A site made of exposed strands and loops poses an awkward chemical problem: a binder has to satisfy backbone hydrogen bonds, cover small hydrophobic side chains and accommodate both kinds of charge, all at once. That is the situation on the sulfurtransferase TusD from Pseudidiomarina aestuarii, approached here with a nanobody. The structures and all effects on binding come from a prediction model, so treat them as plausible guesses rather than measurements.

Target sequence: MAALVLALHQSLDEGVPLQQSSLLAYHYAQAALLSGHQILQVFFYQDAVQLARCDLHDPLLKTTQQLWQQLAQQHDFDLVYCATIAEREFGLQREDIAVGFIGAGVTEFAQAAARANRVLQF

Starting nanobody: QVQLQESGGGLVQAGGSLRLSCAASGSTFSIYAVGWYRQAPGKEREFVAGILRGGLAFYADSVKGRFTISRDNAKNTVYLQMNSLKPEDTAVYYCAVLGEGGEVYGGRDPSEYDYWGQGTQVTVSS

A model of the two together, with the target as the first chain:
């Protein structure tokens, strides 16, 4: 059993859209939980903070968001978005955030990462 | 509607220990973050410690190494173990919870928390 932190961000490779990288991370998280591992936090930063929006229009992104919300509730881990990036880059305020997501900074992410056995980026 | 009940406060000699509890009840909303704050007479309310649903904990510098925050999600209860208490720790200790869509940015701003307990007095005699 390992304690994991997953970090989601926009792919640096041009061909991987946020929807695909987030679904890959979701399937990894689901498999890890089924194998008896623990997830401490899923951290959404850079463009991935937009997955925390309450007003998603793309049906596939909205479905992906709902999958994360359900998994986190079932397994008691945190869905954390970088509040600094959300506000500074995308103008998101607390009222713009979907249920099940909590805002924090990079300091809180680093503390979770220090407690984890592995940190995985998607 | 969330109800928060603090307990475990009291009078203790310097160097002693206390364990505070904060039990949440009557709520259907998910508690994403819990913070402990304290307020001494004539001073502003200050952050002591916080913990996220996944177990990530963070502390004010003045209590690091002496205080430990933990949570039992099955009981909707958060604990603050306070060791090596000093007279300067004398204050009313408040439990606060952050609901969905909130931010724990630095953990220092009490206005970010949705619900507060009534407080429990901790008195450390020299």
């Amino acid at each position: 059993m390992a304690a994991l932190v997953l970090a989601l961000h926009q792919s640096l490779d041009e061909g991987v859209p946020l929807q695909q990288s987030s679904l890959l991370a979701y399937h990894y998280a689901q498999a890890a939980l089924l194998s008896g591992h623990q997830i401490l936090q899923v951290f959404f930063y850079q463009d991935a903070v937009q997955l925390a929006r309450c007003d998603l229009h793309d049906p596939l992104l909205k479905t992906t968001q709902q999958l994360w919300q359900q998994l986190a509730q079932q397994h008691d881990f945190d869905l954390v978005y970088c509040a600094t990036i959300a506000e500074r880059e995308f103008g998101l305020q607390r009222e713009d955030i979907a249920v099940g997501f909590i805002g924090a900074g990079v300091t809180e992410f680093a503390q979770a990462a220090a407690r984890a056995n592995r940190v995985l980026q998607f | 509607q969330v109800q928060l009940q603090e307990s475990g406060g009291g009078l203790v000699q310097a160097g002693g220990s206390l364990r505070l509890s904060c039990a949440a009840s009557g709520s259907t909303f998910s508690i994403y973050a819990v913070g402990w704050y304290r307020q001494a007479p004539g001073k502003e309310r200050e952050f002591v410690a916080g913990i996220l649903r996944g177990g990530l904990a963070f502390y004010a510098d003045s209590v690091k190494g002496r205080f430990t925050i933990s949570r039992d999600n099955a009981k909707n209860t958060v604990y603050l173990q306070m060791n090596s208490l000093k007279p300067e720790d004398t204050a009313v200790y408040y439990c606060a919870v952050l609901g969905e869509g909130g931010e724990v940015y630095g953990g220092r701003d009490p206005s970010e928390y949705d619900y507060w307990g009534q407080g429990t007095q901790v008195t450390v005699s020299s």

Numbering runs sequentially along each chain, without an antibody scheme. Mutations are always in the nanobody, and TusD residues are labelled as the target's. At the start, CDR1 touches target G100 and I102, CDR2 reaches target D76 to D78 and the helix carrying R115, and CDR3 pairs with the backbone of target G103 and forms a salt bridge with target R94.

Round 1 changes F to Y at position 58 in CDR2 and E to D at position 103 in CDR3. Predicted binding is about the same. Y58 lies against target E108, where F58 only grazed target Q111, and the shorter D103 keeps its contact with target A83 while adding G103. These small shifts bring no net benefit, so the starting design stays.

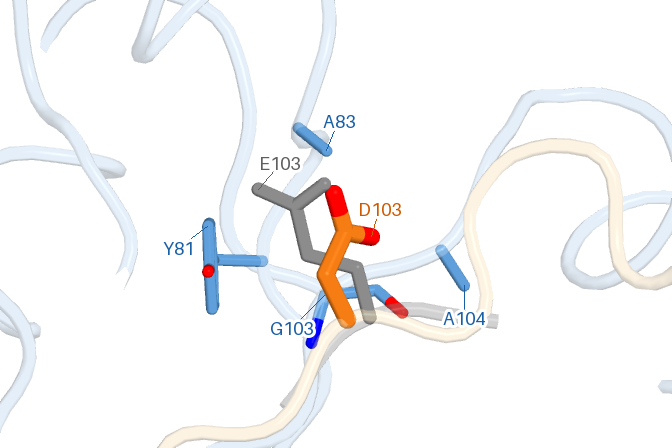
E to D at position 103 near target Y81, A83, G103 and A104, with the old side chain gray, the new one orange and target residues blue. In every panel, a dashed line is a polar contact in that particular model; some don't hold up in repeat predictions, and the text doesn't count them.

Round 2 tries Y to W at position 32 and A to K at 33 in CDR1, R to S at 53 in CDR2, and Y to D at 105 in CDR3. The set is expected to reduce affinity, and the model cannot place the nanobody reliably. Previously, Y32 covered target G100 and I102, Y105 rested on target G105, and R53 lay against target D76 while hydrogen bonding to the F77 backbone. Serine lacks arginine's reach and charge, but any of the four could be responsible.

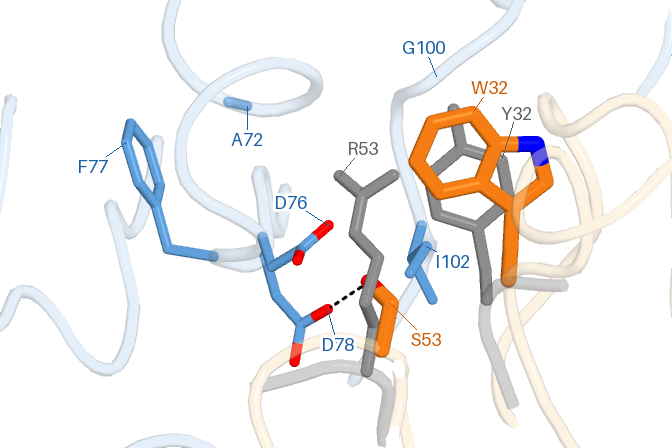
R to S at position 53 and Y to W at 32, with target D76, F77, D78, G100 and I102.

Round 3 combines Y to F at position 32, R to K at 53, A to D at 57 in CDR2 and G to L at 101 in CDR3. Computed binding goes down, with no dependable pose. Lysine keeps the charge but not arginine's spread of hydrogen bond donors. D57 adds an acid near target Q111, and L101 adds bulk where glycine skimmed target Y81, I97 and F101.

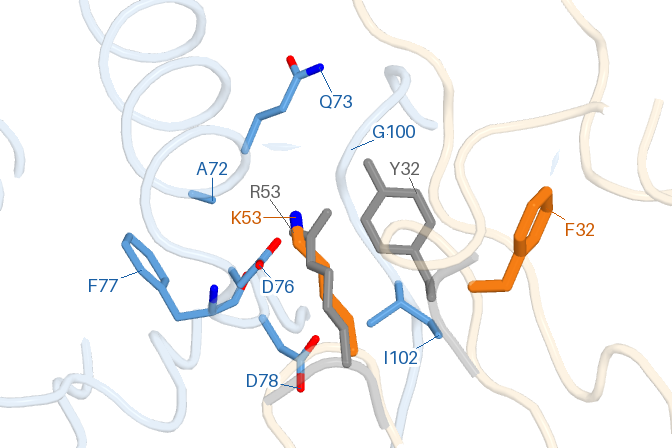
R to K at position 53 and Y to F at 32, laid onto the earlier pose beside target D76, F77, D78 and I102.

In round 4, Y to I at position 32 comes with R to A at 53, for a predicted loss. The binding mode becomes uncertain. Alanine cannot supply the side-chain hydrogen bond to the target F77 backbone, and isoleucine replaces a flat ring over target I102 with a branched shape. Either could matter.

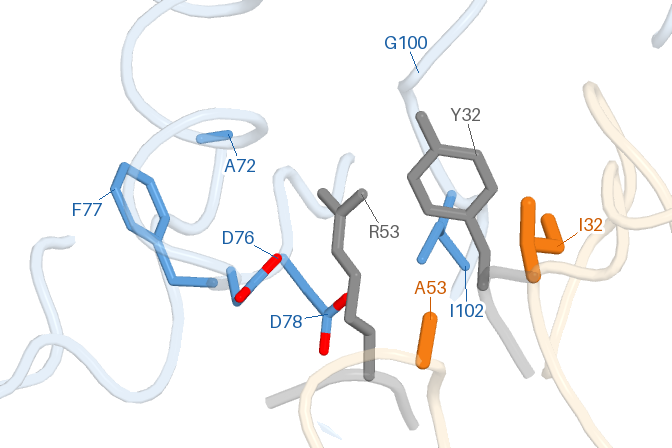
R to A at position 53 and Y to I at 32, near target D76, F77, G100 and I102.

Round 5 makes G to R at position 54 in CDR2 and G to L at 106 in CDR3. The pair is predicted to be harmful and yields no convincing complex. Both glycines used their backbones for hydrogen bonds, G54 to target D78 and G106 to target E108. Such close approaches may leave little room for a side chain, even an arginine next to an acid.

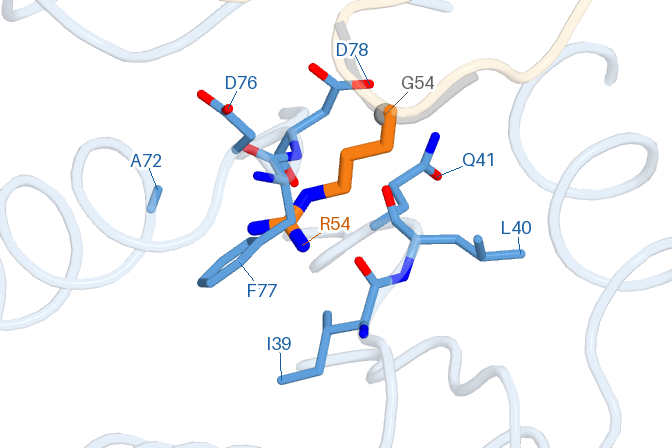
G to R at position 54, laid onto the earlier pose among target L40, Q41, D76 and D78.

With R to T at position 53 and G to Q at 101 in round 6, predicted binding is weaker. No clear pose emerges. Threonine is probably too short to take over arginine's contacts with target D76 and F77, though glutamine could equally be crowding the surface around target F101.

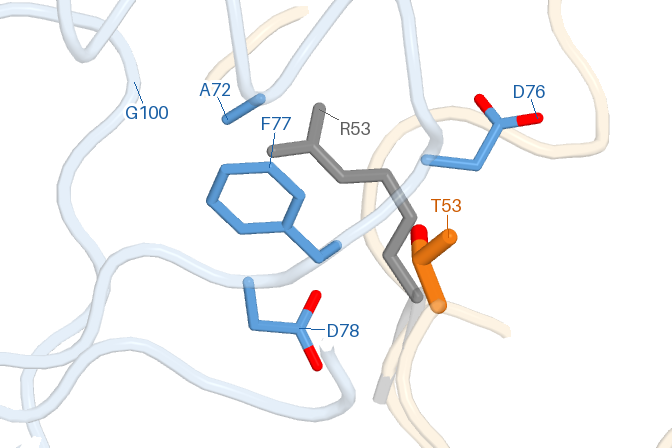
R to T at position 53, with target D76, F77 and D78.

Round 7 pairs G to Q at position 54 with L to K at 56, both in CDR2. Computed binding falls, and the docking is unreliable. Glutamine may disturb the backbone approach to target D78. Lysine puts a charge where leucine sat against target Q111 and A112, not far from the positive target R115. The starting design is still the best design so far.

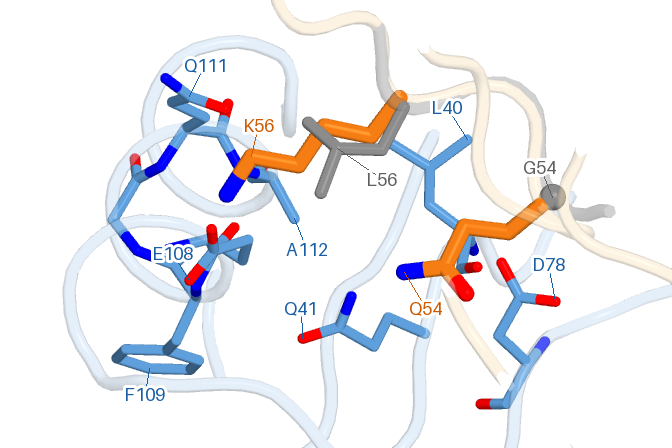
L to K at position 56 and G to Q at 54, laid onto the earlier pose near target D78, Q111 and A112.

Round 8 changes Y to S at position 32 and E to R at 100 in CDR3. The result is a large predicted gain. E100 hardly reached target R94, whereas R100 lies along target I97, A98 and V99, hydrogen bonds to the I97 backbone, and uses its own backbone to bond to target R94. Arginine's long aliphatic stem and polar tip suit such a loop, apparently despite the nearby like charge.

S32 still touches target I102, nanobody G99 gains a backbone pairing with target G100, and F29 in CDR1 meets target Q73. The smaller serine may let the loops settle closer, but the two mutations cannot be credited separately. Both carry forward.

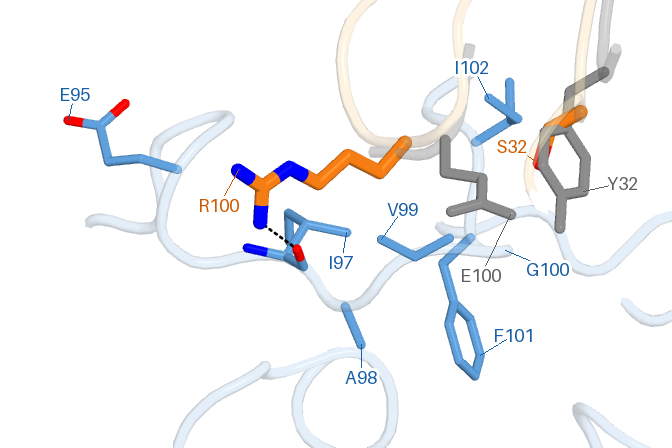
E to R at position 100 and Y to S at 32, with target I97, A98, V99, G100 and I102.

Round 9 tests F to L at position 29 and S to Q at 32, which together are predicted to be harmless. Leucine keeps the contact with target Q73, and glutamine reaches target G100 as well as I102. CDR1 seems to have some latitude here, but with no gain the round 8 design stays.

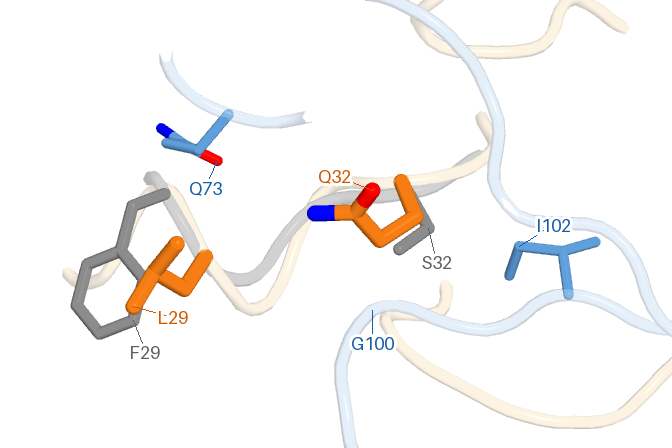
S to Q at position 32 and F to L at 29, beside target Q73, G100 and I102.

Round 10 brings L to I at position 56, F to I at 58, G to R at 101 and E to D at 112 in CDR3. Predicted binding is much weaker, with no trustworthy pose. In the best design so far, G101 pairs backbone to backbone with target F101 and G103, an arrangement arginine could easily obstruct. Contacts from L56 to target Q111 and R115, F58 to target E108, and E112 to target R94 are also at stake.

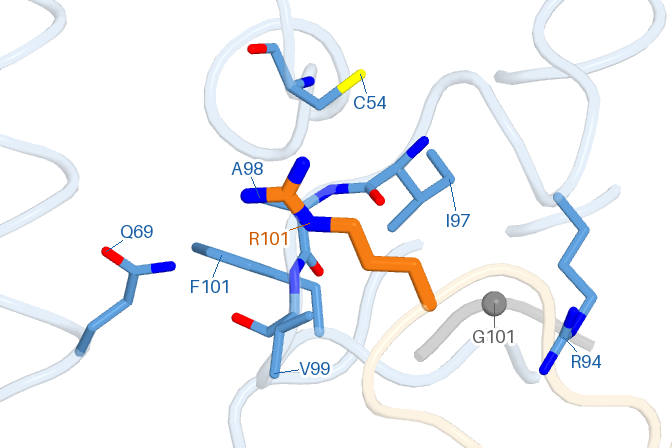
G to R at position 101, laid onto the earlier pose near target R94, I97, A98 and F101.

Round 11 makes L to I at position 98 and G to S at 101, both in CDR3, and computed binding drops sharply. I98 loses leucine's contact with target I102. S101 finds target R94 and I97 but gives up the pairing with target F101 and G103, while neighbouring G99 and R100 lose their hydrogen bonds too. Even modest changes here appear to shift the whole loop off its backbone partners.

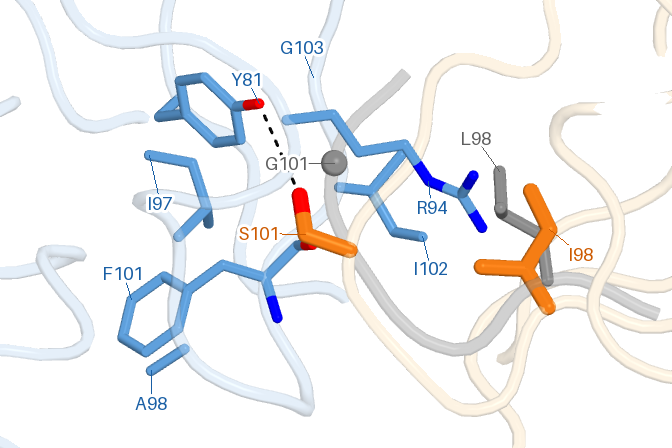
G to S at position 101 and L to I at 98, with target R94, I97, F101, I102 and G103.

Round 12 combines F to L at position 29, S to Q at 32, L to M at 56 and V to T at 104 in CDR3. This is expected to enhance affinity. Flexible M56 fits against target A112 and R115, and T104, more polar than valine, settles against target E108. Nanobody Y105 gains a hydrogen bond to target Q41 and contact with target V80.

In exchange, F58 leaves target E108, G102 loses its pairing with target G103, and E103 approaches the like charge of target E87. Since the CDR1 pair was neutral in round 9, the benefit probably involves M56, T104 or both. All four mutations are kept.

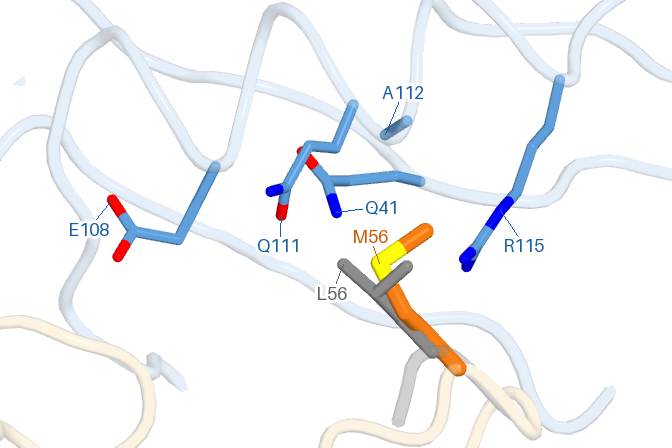
L to M at position 56, near target Q111, A112 and R115.

Round 13 tries Q to S at position 32, R to Q at 53, G to Y at 99 and R to T at 100. A large predicted loss follows, and the pose is no longer dependable. Glutamine cannot form the salt bridge that R53 now makes with target D76, and threonine is too short to span target I97 to V99. Y99 might also upset the pairing with target G100. S32 was accommodated earlier, making it the least likely cause.

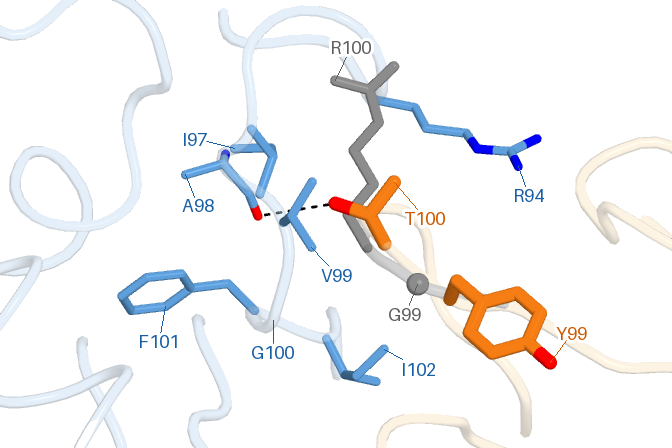
R to T at position 100 and G to Y at 99, along target I97, A98, V99 and G100.

In round 14, the CDR3 mutations are L to M at position 98, R to D at 100, G to L at 101 and D to V at 114. They are predicted to be very harmful, leaving the complex poorly defined. L98 touched target I102, R100 covered target I97 to V99, G101 paired with the target backbone, and D114 formed the salt bridge to target R94. An acid at 100 might look right beside that arginine, but it does not rescue this set.

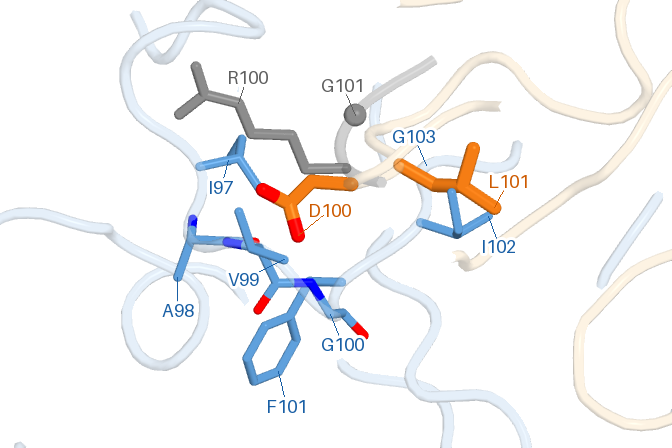
R to D at position 100 and G to L at 101, laid onto the earlier pose along target I97 to G103.

Round 15 changes S to Y at position 30 in CDR1, R to G at 53, G to H at 102 and T to K at 104. Computed binding goes down steeply, without a credible pose. Glycine removes the salt bridge to target D76, histidine adds a ring close to target Y81 and A83, and tyrosine adds another near target V99. Any attraction between K104 and target E108 is not enough to compensate.

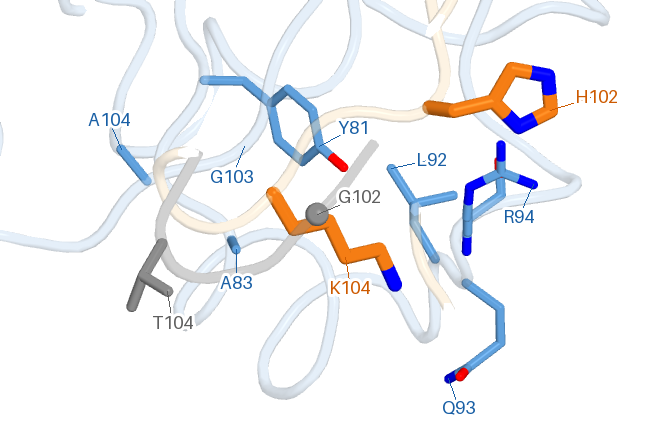
T to K at position 104 and G to H at 102, laid onto the earlier pose near target Y81, A83, R94 and G103.

Round 16 takes G to T at position 102 and T to L at 104, and predicted binding is weaker. T102 touches target R94, but L104 leaves target E108 and only brushes G103. Nanobody Y105 trades its contacts with target Q41 and V80 for a hydrogen bond to Q111. A new bond from G101 to target Y81 and relief of the repulsion near target E87 evidently do not cover the cost, which suggests the earlier seating of Y105 is valuable.

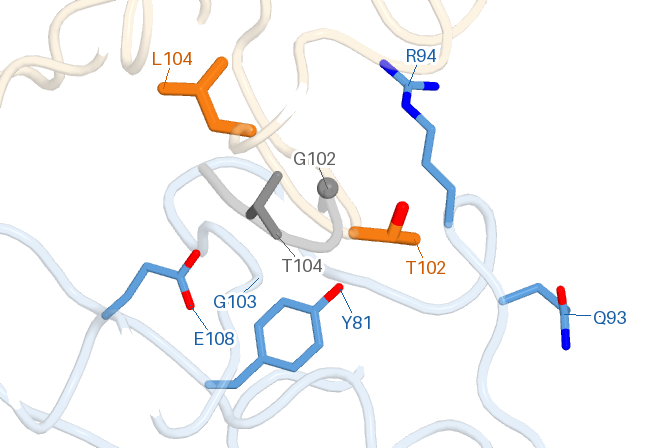
G to T at position 102 and T to L at 104, with target Y81, R94, G103 and E108.

Round 17 makes F to W at position 58 and G to R at 99, which is predicted to be helpful. R99 keeps the backbone pairing with target G100 and adds side-chain contact with target V99, although L29 leaves target Q73 and R100 loses its bond to target R94. Neither ring at 58 touches the target consistently, so R99 is the likelier contributor, though it is not tested alone. Both mutations join the best design so far.

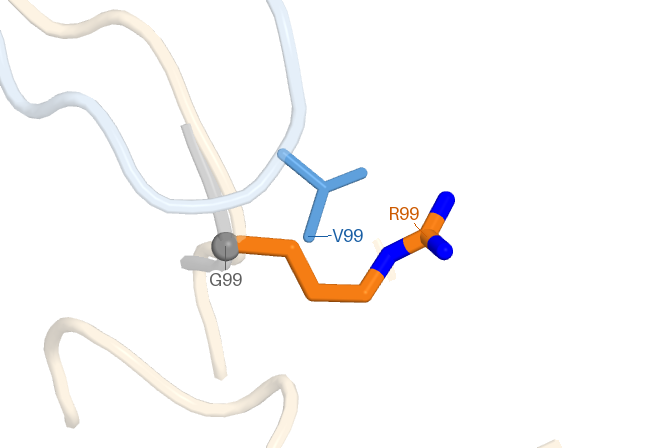
G to R at position 99, beside target V99.

Round 18 tries G to F at position 101 and G to Q at 102. The pair is expected to reduce affinity greatly, and the model finds no settled pose. Both add bulk where CDR3 runs close to the target, plausibly blocking the backbone bonds from position 101 to target F101 and G103.

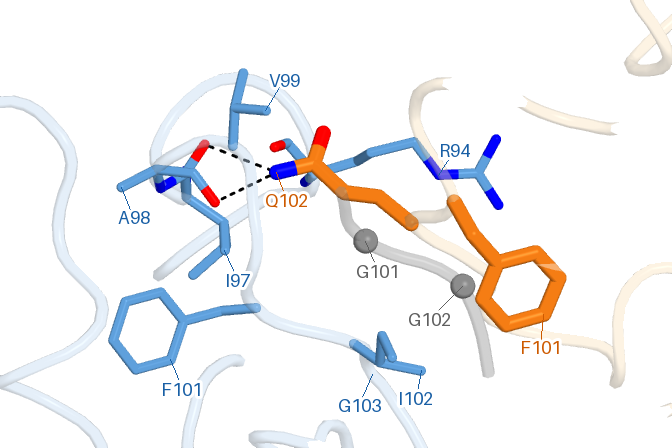
G to Q at position 102 and G to F at 101, near target R94, I97, F101 and G103.

The best design overall comes from round 17, with a confidently modelled interface and much stronger predicted binding than the start. It carries L29, Q32, M56, W58, R99, R100 and T104.

Final nanobody: QVQLQESGGGLVQAGGSLRLSCAASGSTLSIQAVGWYRQAPGKEREFVAGILRGGMAWYADSVKGRFTISRDNAKNTVYLQMNSLKPEDTAVYYCAVLRRGGETYGGRDPSEYDYWGQGTQVTVSS

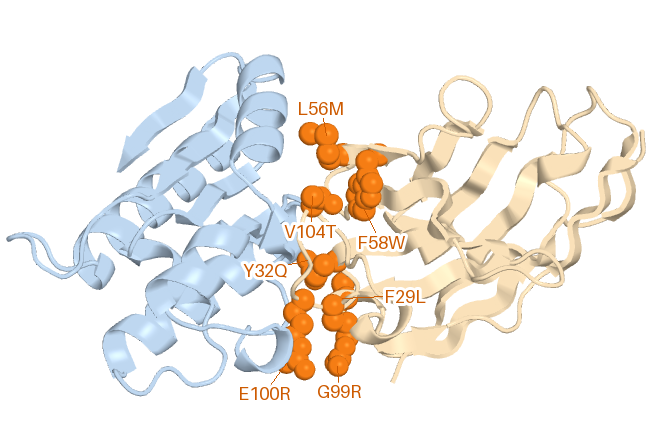
The final complex, with the target pale blue, the nanobody pale orange and side chains that differ from the start as orange spheres.

For this target, the predictions favor a CDR3 that pairs with the exposed backbone from target G100 to G103. That means glycine at nanobody position 101, preceded by long side chains, here R99 and R100, that lie over target I97 to V99. They also favor a small polar residue at 104 against target E108, Y105 reaching target Q41 and V80, and an acid at 114 for target R94. In CDR2, they favor R53 opposite target D76, G54 against target D78, and a flexible hydrophobic residue at 56 by target A112 and R115. In CDR1, serine or glutamine at 32 can cover target I102.

The changes to avoid are replacing R53, shortening R100, and adding side chains at 54, 101 or 102. Every variant that does so is a predicted loss, although each carries other mutations too, so the warning is firmest at 53 and 101, where the pattern recurs most often.